# Substitutions in an antibody Fv designed against a Weeksella HTH protein

The target was an HTH cro/C1-type domain-containing protein from Weeksella: MKESDKAKRLILFLEEVRLKKNMSRYRLSKLTGLPESTIKRTLDFMNEPLLSNFLKIADALEVKVSAEVLNEASNK

Starting Fv (chains H: and L:, numbered sequentially; target residues unprefixed): VH: QVQLVQSGAEVKKPGSSVKVSCKASGGNFDKFNIIWVRQAPGQGLEWMGRIHIRFDYKNYAQKFQGRVTITADKSTTTAYMELSSLRSEDTAVYYCARSDTDDDFETFDDWGQGTLVTVSS VL: DIQMTQSPSTLSASVGDRVTITCRASQSIDGALAWYQQKPGKAPKLLIYKSSDLESGVPSRFSGSGSGTEFTLTISSLQPDDFATYYCQQLFNTPWTFGQGTKLEIK

Predicted structure:
Amino acid sequence: MKESDKAKRLILFLEEVRLKKNMSRYRLSKLTGLPESTIKRTLDFMNEPLLSNFLKIADALEVKVSAEVLNEASNK
Amino acid sequence: QVQLVQSGAEVKKPGSSVKVSCKASGGNFDKFNIIWVRQAPGQGLEWMGRIHIRFDYKNYAQKFQGRVTITADKSTTTAYMELSSLRSEDTAVYYCARSDTDDDFETFDDWGQGTLVTVSS
Amino acid sequence: DIQMTQSPSTLSASVGDRVTITCRASQSIDGALAWYQQKPGKAPKLLIYKSSDLESGVPSRFSGSGSGTEFTLTISSLQPDDFATYYCQQLFNTPWTFGQGTKLEIK
């Protein structure tokens, strides 16, 4: 899977959470402090977003972002 | 540009159910939030709930939780609102309205014509 | 739930008057407020969104202002077509509640 496809899947997940919460892009802009145009470009995946913008949006949506080292099944 | 056409007026008995339809034409139905709002005679507007068409996400006002069901049929671009266990205080005009969830601010600029539901014994 | 309180409930005015209707939210809703006009037997018509943005086709005599908890709808010079009931709606959190309405009557 290409890296851009993985990024797009993560953005689509955030968009699905936003829609499930019935949160407008306007409100997301207010919660994150990001401009409405930045929210639009990010959620429409017009370009690959800055990681900091991704994390701000995830935080506003109450989405936990974490990572695991592969092959460490006993250390979750 | 988007038109919402609702089903016709209904007369119902207490304890029964009503299902009102809202057919959309124009726009991209998958992007819509469809809301349902009612208005009792001489009273104000009351938000009942919403559905996001593409993902089938729903929210209902607590007052209607357990009695209201909002659904949609993508193939006919039609949303439905069903209210069960009807009482006389459910007599109202029921409206649907839509917004586009990809817009920066969701506006409800297109409304159905309203459906009068009369509940009488 | 966020309560929306409008004042006044009824307003009598003459053609040409400047009128102001207010809407108060029980908590901050930032600018997530819309104003509607409704005439008897008709669906509500959107006038203002995002607190102050004018919907396409709405006459410029209508304006909105406010943020947080206090909002106003102003009609700068009342026309005969403006006699109607006006509602605010918050779009901050579900349920997206409405104010109780303000009926604007001809004096």
């Amino acid at each position: 899977m290409k890296e851009s496809d993985k990024a797009k899947r993560l953005i689509l997940f955030l968009e699905e959470v936003r829609l499930k919460k019935n949160m407008s892009r306007y409100r997301l802009s207010k919660l994150t402090g990001l401009p409405e145009s930045t929210i639009k470009r990010t959620l429409d995946f017009m370009n690959e977003p800055l990681l900091s913008n991704f994390l701000k949006i995830a935080d506003a949506l109450e989405v936990k972002v974490s990572a695991e080292v592969l092959n460490e099944a006993s250390n979750k | 540009q988007v038109q919402l056409v609702q089903s016709g007026a209904e007369v119902k008995k207490p304890g029964s159910s009503v299902k009102v339809s809202c057919k959309a034409s124009g726009g991209n139905f998958d992007k819509f939030n469809i809301i349902w709002v009612r208005q009792a005679p001489g009273q104000g507007l009351e938000w009942m709930g919403r559905i996001h068409i593409r993902f089938d996400y729903k929210n209902y006002a607590q007052k209607f939780q357990g009695r209201v069901t909002i659904t949609a049929d993508k193939s006919t671009t039609t949303a439905y609102m069903e209210l069960s266990s009807l009482r006389s205080e459910d007599t109202a005009v029921y409206y649907c309205a839509r917004s586009d969830t990809d817009d920066d601010f969701e506006t409800f600029d297109d409304w159905g014509q309203g459906t009068l539901v009369t509940v009488s014994s | 739930d966020i309560q929306m309180t409008q004042s006044p409930s009824t307003l009598s005015a003459s053609v040409g008057d400047r009128v102001t209707i207010t809407c108060r939210a029980s908590q901050s809703i930032d600018g997530a407020l819309a104003w509607y006009q409704q005439k008897p037997g008709k669906a509500p018509k959107l006038l203002i969104y995002k607190s102050s943005d004018l919907e396409s086709g709405v006459p410029s005599r209508f304006s909105g202002s406010g943020s947080g908890t206090e909002f106003t709808l102003t009609i700068s010079s009342l026309q005969p077509d403006d006699f109607a009931t006006y509602y605010c709606q918050q779009l901050f959190n579900t349920p997206w509640t409405f104010g109780q309405g303000t009926k604007l009557e001809i004096k």

All structures and effects on binding were computed, and none was measured experimentally.

## L:Asp30Gly

With L:Asp30Gly, the binder ended up with far weaker predicted binding than the starting design, the initial baseline. The CDR-L1 aspartate had rested against Lys30. Glycine removed both that side chain and a charge complementary to lysine, and may have loosened the loop. The variant could not be placed reliably on the target.

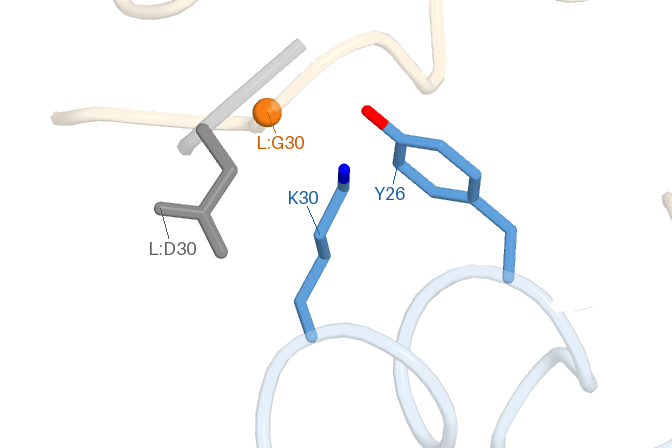
L:Asp30Gly near Tyr26 and Lys30, with the old side chain gray, the new one orange and target residues blue. In every panel, a dashed line is a polar contact in that particular model; the text follows the consensus of the predictions, so the two can differ.

## H:Tyr57Asp + L:Gly31Met

By the model's reckoning, H:Tyr57Asp + L:Gly31Met was a far weaker binder than the baseline. H:Tyr57, in CDR-H2, had covered the helical residues Leu19 and Lys20, while the L:Gly31 backbone hydrogen-bonded to Tyr26. Lost nonpolar surface or crowding by methionine could have been responsible, but no dependable structure emerged.

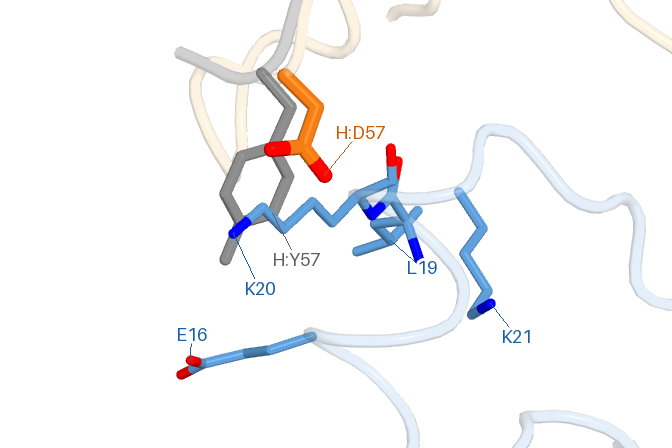
H:Tyr57Asp overlaid on the baseline pose, near Glu16, Leu19, Lys20 and Lys21.

## H:Tyr57Ile

Relative to the baseline, H:Tyr57Ile greatly weakened the predicted association and left the binding mode uncertain. Since isoleucine is itself nonpolar, the contact with Leu19 and Lys20 probably required the reach and flat face of the ring.

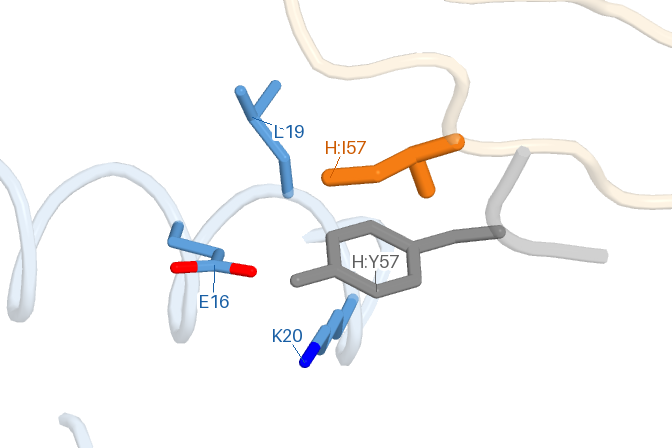
H:Tyr57Ile near Glu16, Leu19 and Lys20.

## H:Asp104Arg

H:Asp104Arg sharply weakened predicted binding. This CDR-H3 aspartate had formed a main-chain hydrogen bond with Tyr26 while lying close to the like-charged Glu36. Reversing the charge might have seemed helpful, yet no reliable complex resulted. Arginine may have been too long, or repelled by Arg25 and Lys40.

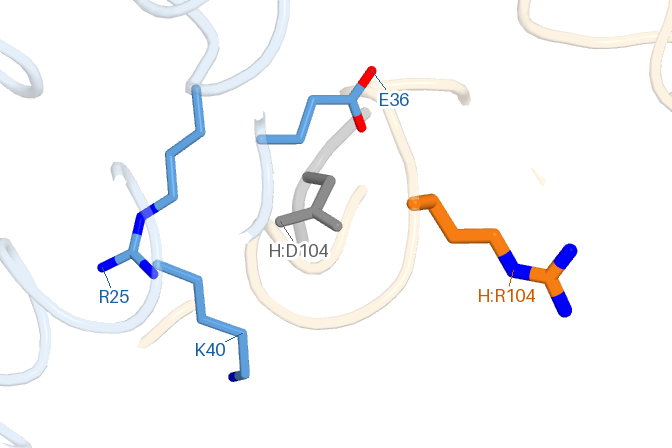
H:Asp104Arg overlaid on the baseline pose, near Arg25, Glu36 and Lys40.

## L:Gly31Glu + L:Lys50Ser

As for L:Gly31Glu + L:Lys50Ser, the binder was expected to bind far worse. L:Lys50, in CDR-L2, had lain against Tyr26 and formed a salt bridge with Glu36. Serine could not supply that bridge, and glutamate added bulk and charge where glycine had bonded to Tyr26. The geometry was unresolved, and either substitution could have been responsible.

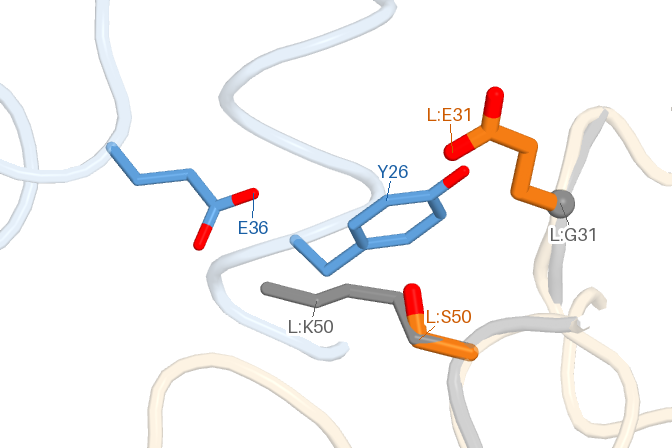
L:Gly31Glu + L:Lys50Ser overlaid on the baseline pose, near Tyr26 and Glu36.

## H:Arg50Leu

The model rated H:Arg50Leu a weaker binder than the baseline, without settling on an orientation. The CDR-H2 arginine had hydrogen-bonded to the backbone of Leu19 and Lys20 and to the loop residue Asn22, which it also lay against. Leucine has no side-chain donors, which probably explained the loss.

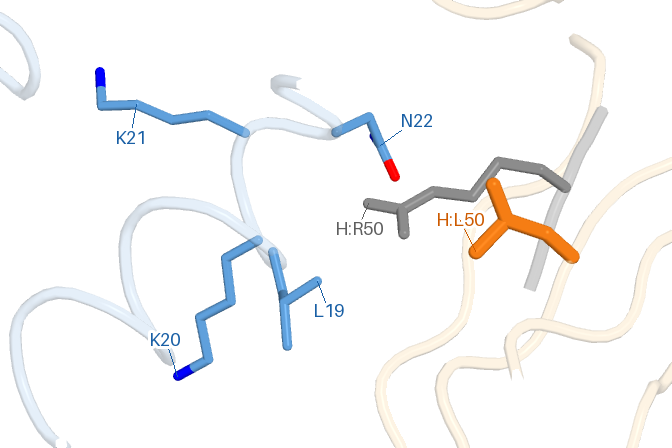
H:Arg50Leu near Leu19, Lys20, Lys21 and Asn22.

## H:Tyr57Glu + H:Glu106Ala

Compared with the baseline, H:Tyr57Glu + H:Glu106Ala greatly weakened the modelled association, and no credible arrangement was found. H:Glu106, in CDR-H3, had only grazed Arg18 and Ser24. Losing the ring over Leu19 and Lys20 was again a plausible cause, although the alanine's share could not be separated.

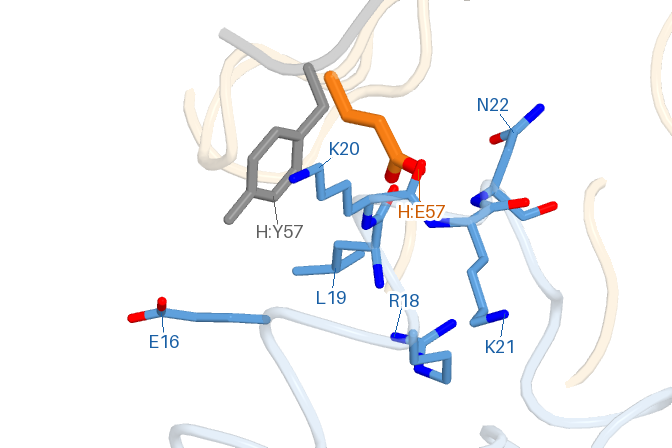
H:Tyr57Glu overlaid on the baseline pose, near Glu16 and the stretch from Arg18 to Asn22.

## H:Asp102Thr + H:Asp104Ser

H:Asp102Thr + H:Asp104Ser improved predicted binding, and the variant became the baseline. These CDR-H3 aspartates had sat close to Glu15 and Glu36, respectively. Threonine kept the backbone hydrogen bond to Arg25 and now also nestled against that residue. Serine kept the main-chain bond with Tyr26 and both touched and hydrogen-bonded to Glu36.

Relief of charge repulsion by small, neutral side chains was the likely explanation, though neither substitution was tested alone. The gain came despite loss of the bond from H:Arg50 to Lys20 and of the packing of L:Thr94 against Asn22.

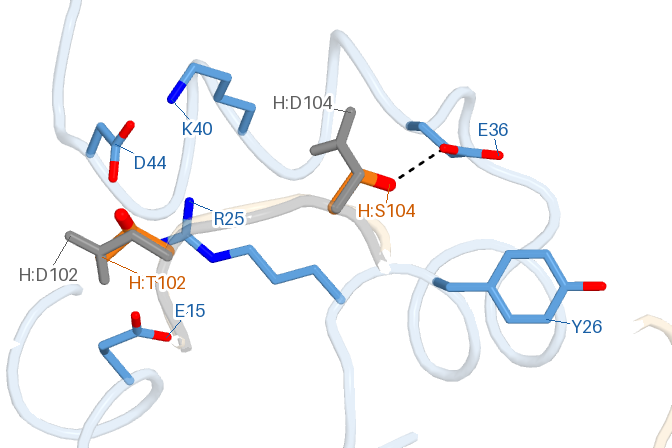
H:Asp102Thr + H:Asp104Ser near Glu15, Arg25, Tyr26, Glu36, Lys40 and Asp44.

## H:Glu106Lys

With H:Glu106Lys, the binder ended up far worse in the prediction and had no well-defined placement. The glutamate's marginal contacts with Arg18 and Ser24 did not explain so large an effect. Repulsion between lysine and Arg18, or a change in loop shape, may have contributed.

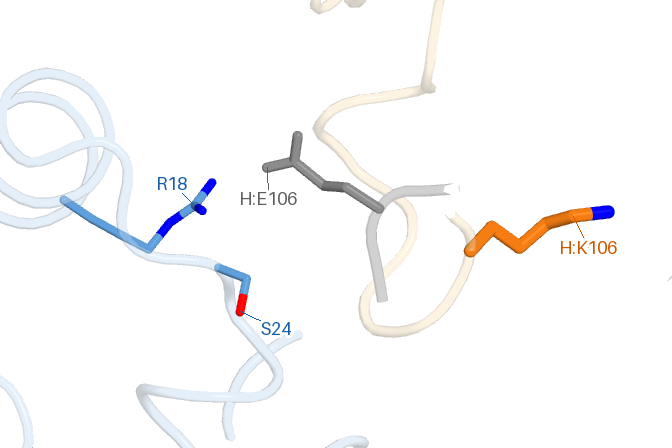
H:Glu106Lys overlaid on the baseline pose, near Arg18 and Ser24.

## H:Thr102Val

By the model's estimate, H:Thr102Val was a far weaker binder than the baseline, with an uncertain pose. Valine resembles threonine in shape and could in principle have kept both the backbone bond and the packing with Arg25. The result therefore suggested that these charged surroundings favored a polar side chain.

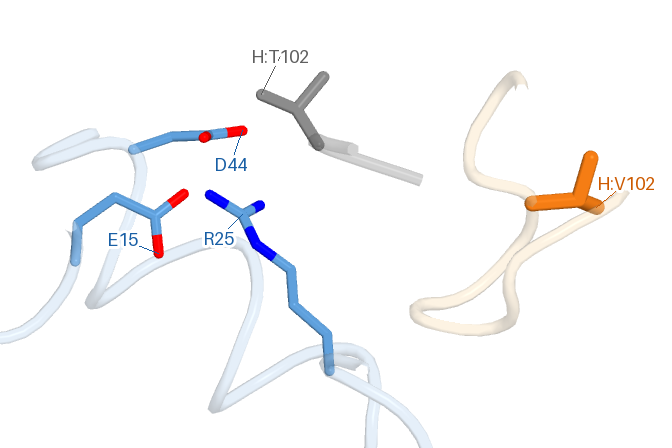
H:Thr102Val overlaid on the baseline pose, near Glu15, Arg25 and Asp44.

## L:Phe92Trp

Relative to the baseline, L:Phe92Trp strengthened the predicted association, and it was carried forward. The CDR-L3 phenylalanine had contacted only Arg27. Tryptophan retained the backbone hydrogen bond to that residue and spread across Tyr26, Arg27 and Lys30. The larger ring probably suited this helical face, where it could meet both an aromatic neighbor and long basic side chains.

Elsewhere, H:Arg50 regained its bond to Lys20, L:Asp30 settled against Lys30, and L:Thr94 hydrogen-bonded to Asn22.

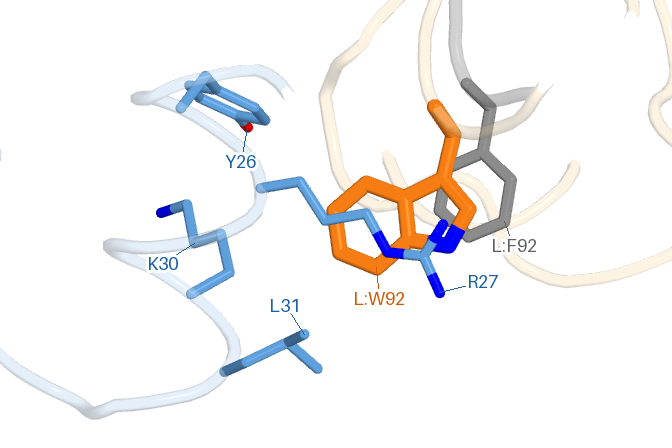
L:Phe92Trp near Tyr26, Arg27, Lys30 and Leu31.

## H:Phe55Val + L:Trp92Phe

H:Phe55Val + L:Trp92Phe greatly weakened modelled binding. The restored phenylalanine touched only Arg27, undoing the previous gain. In CDR-H2, valine kept the contacts of H:Phe55 with Glu16 and Leu19 and added Lys20. However, H:Arg50 lost its bonds to the Leu19 and Lys20 backbone, and H:Tyr57 slipped off Leu19, so both substitutions may have been costly.

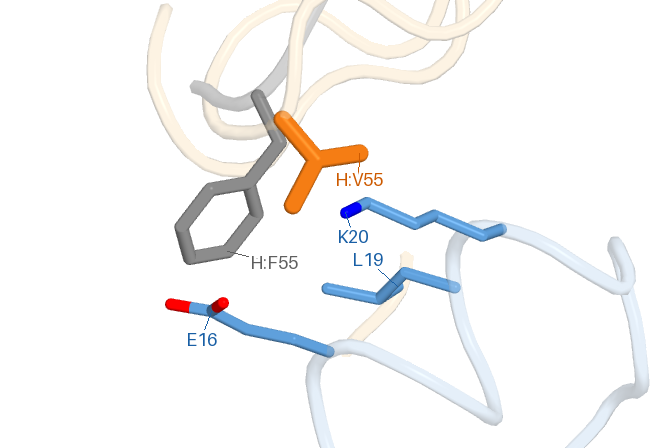
H:Phe55Val near Glu16, Leu19 and Lys20.

## H:Tyr57Val + H:Phe105His

As for H:Tyr57Val + H:Phe105His, predicted binding ended up far worse. Valine reached Lys20 but no longer Leu19, and the more polar histidine scarcely met Tyr26, against which H:Phe105 in CDR-H3 had packed. Hydrogen bonds from H:Asn33 to Asn22 and from H:Arg50 to Lys20 also disappeared. Poorer packing on both target helices probably contributed.

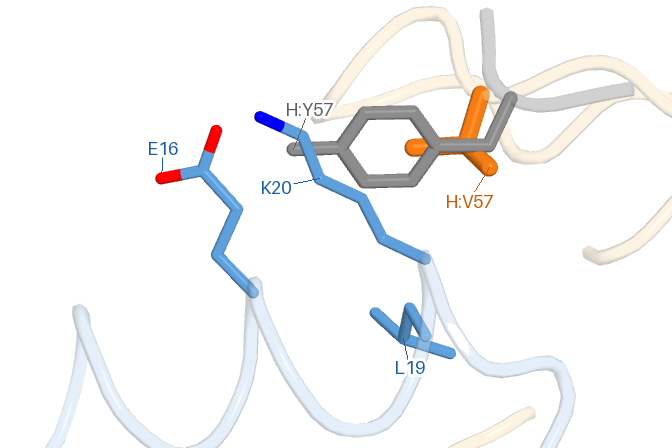
H:Tyr57Val near Glu16, Leu19 and Lys20.

## H:Thr101Tyr

The model judged H:Thr101Tyr a weaker binder than the baseline. Like threonine, tyrosine at this CDR-H3 position touched Leu19 and bonded to Arg18 through its backbone. The ring found no new partner and may have displaced its neighbors: H:Thr102 stopped packing against Arg25, and the bonds from H:Arg50 to Lys20 and from L:Thr94 to Asn22 were lost.

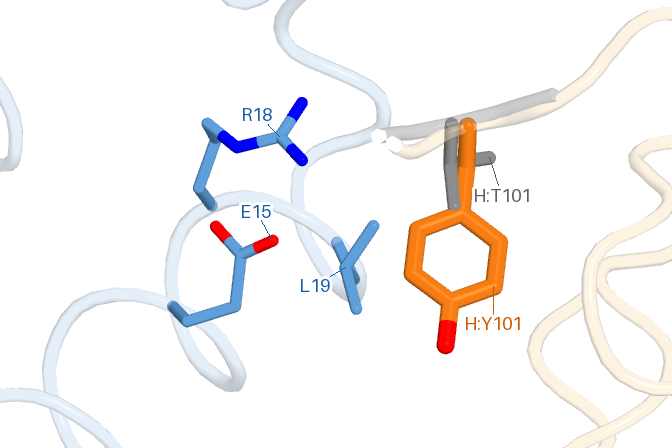
H:Thr101Tyr near Glu15, Arg18 and Leu19.

## H:Thr101Glu

Against the baseline, H:Thr101Glu greatly weakened the computed association. The contacts with Arg18 and Leu19 persisted, but the new carboxylate lay close to Glu15. Repulsion apparently outweighed the bonds that H:Ser104 gained with Arg25 and Glu36. Together with the tyrosine result, this pointed to a preference for a small, neutral residue.

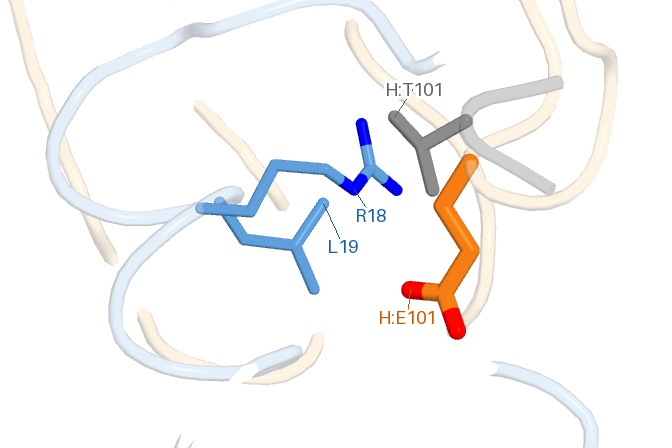
H:Thr101Glu near Arg18 and Leu19.

## H:Asn33Ser + H:Tyr57Val

H:Asn33Ser + H:Tyr57Val weakened predicted binding. The CDR-H1 asparagine had hydrogen-bonded to Asn22, whereas the shorter serine made no lasting contact, and valine again missed Leu19. L:Trp96 and L:Thr94 lost their packing and hydrogen bond with Asn22, respectively, and H:Arg50 its bond to Lys20. New contacts, including a backbone bond from H:Thr102 to Lys40, evidently did not compensate.

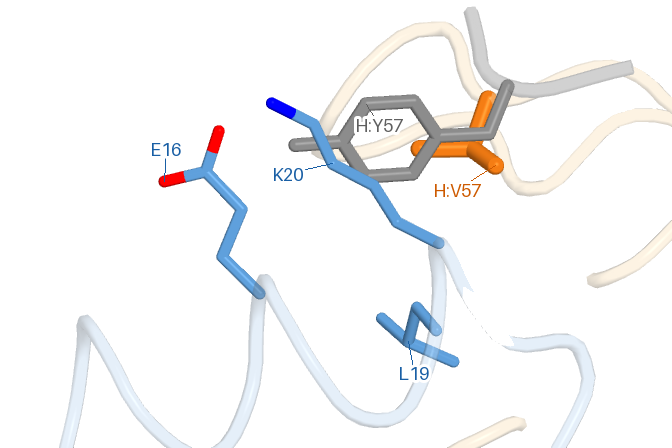
H:Tyr57Val near Glu16, Leu19 and Lys20.

## H:Phe105Asn

With H:Phe105Asn, the binder was expected to bind worse. The small, polar asparagine only brushed Tyr26, much as histidine had. Because this substitution stood alone, it supported a role for the phenylalanine's nonpolar ring, whose loss a bond from H:Ser104 to Glu36 did not offset.

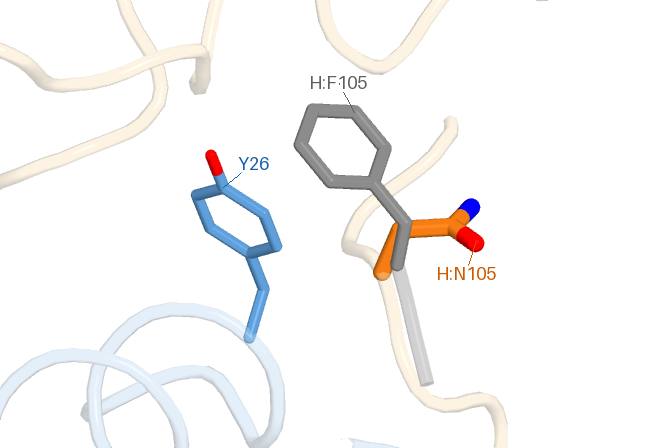
H:Phe105Asn near Tyr26.

## L:Thr94Ser

By the model's reckoning, L:Thr94Ser was about as good a binder as the baseline, which was retained. Serine preserved this CDR-L3 hydrogen bond to Asn22 and also lay against that residue, suggesting that the threonine methyl was dispensable. H:Arg50 lost its bond to Asn22, while L:Asp30 gained one to Tyr26 and H:Ser104 one to Glu36.

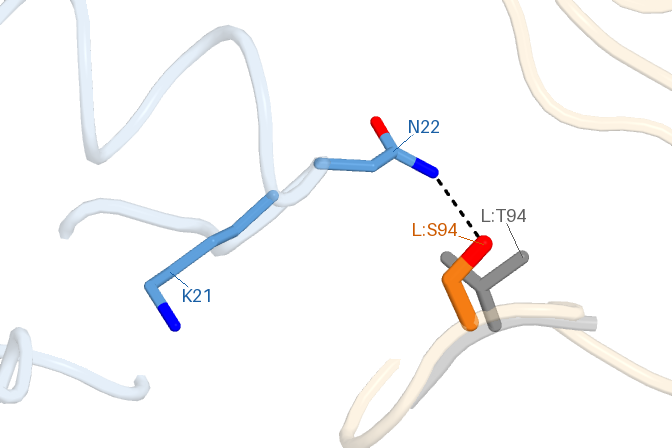
L:Thr94Ser near Lys21 and Asn22.

## The resulting design and the target's preferences

The best design carried H:Asp102Thr + H:Asp104Ser + L:Phe92Trp. It had a confidently modelled interface and was predicted to bind far better than the starting Fv.

Final sequence: VH: QVQLVQSGAEVKKPGSSVKVSCKASGGNFDKFNIIWVRQAPGQGLEWMGRIHIRFDYKNYAQKFQGRVTITADKSTTTAYMELSSLRSEDTAVYYCARSDTTDSFETFDDWGQGTLVTVSS VL: DIQMTQSPSTLSASVGDRVTITCRASQSIDGALAWYQQKPGKAPKLLIYKSSDLESGVPSRFSGSGSGTEFTLTISSLQPDDFATYYCQQLWNTPWTFGQGTKLEIK

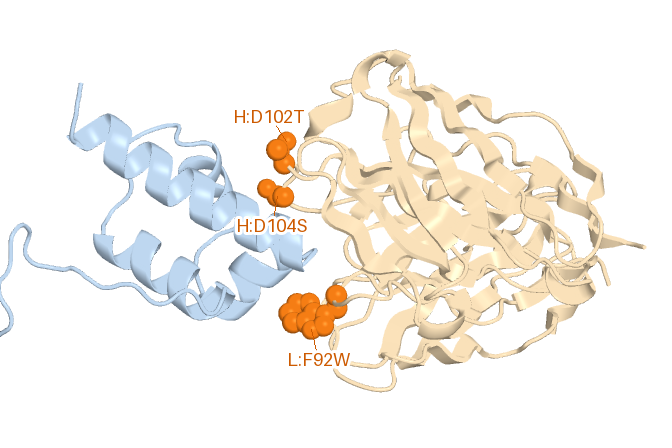
The final complex, with the target pale blue, the binder pale orange and side chains that differ from the start as orange spheres.

The predictions favored aromatic side chains over two helical patches: H:Tyr57 and probably H:Phe55 on the Leu19 patch, and H:Phe105 and L:Trp92 on the face formed by Tyr26, Arg27 and Lys30. Between the patches, Asn22 and the adjacent backbone suited hydrogen-bonding partners, namely H:Arg50, probably H:Asn33, and threonine or serine at L:94.

In CDR-H3, the models preferred small, neutral, hydroxyl-bearing residues at H:101, H:102 and H:104, whose backbones bonded to Arg18, Arg25 and Tyr26. They also supported keeping L:Asp30 beside Lys30. L:Gly31 and the L:Lys50 salt bridge to Glu36 appeared worth retaining, although both were changed only in combinations.

The predictions argued against carboxylates near Glu15 or Glu36, long basic residues at H:104 or H:106, bulk at H:101, a purely nonpolar side chain at H:102, and smaller replacements for the rings that covered Leu19 and Tyr26.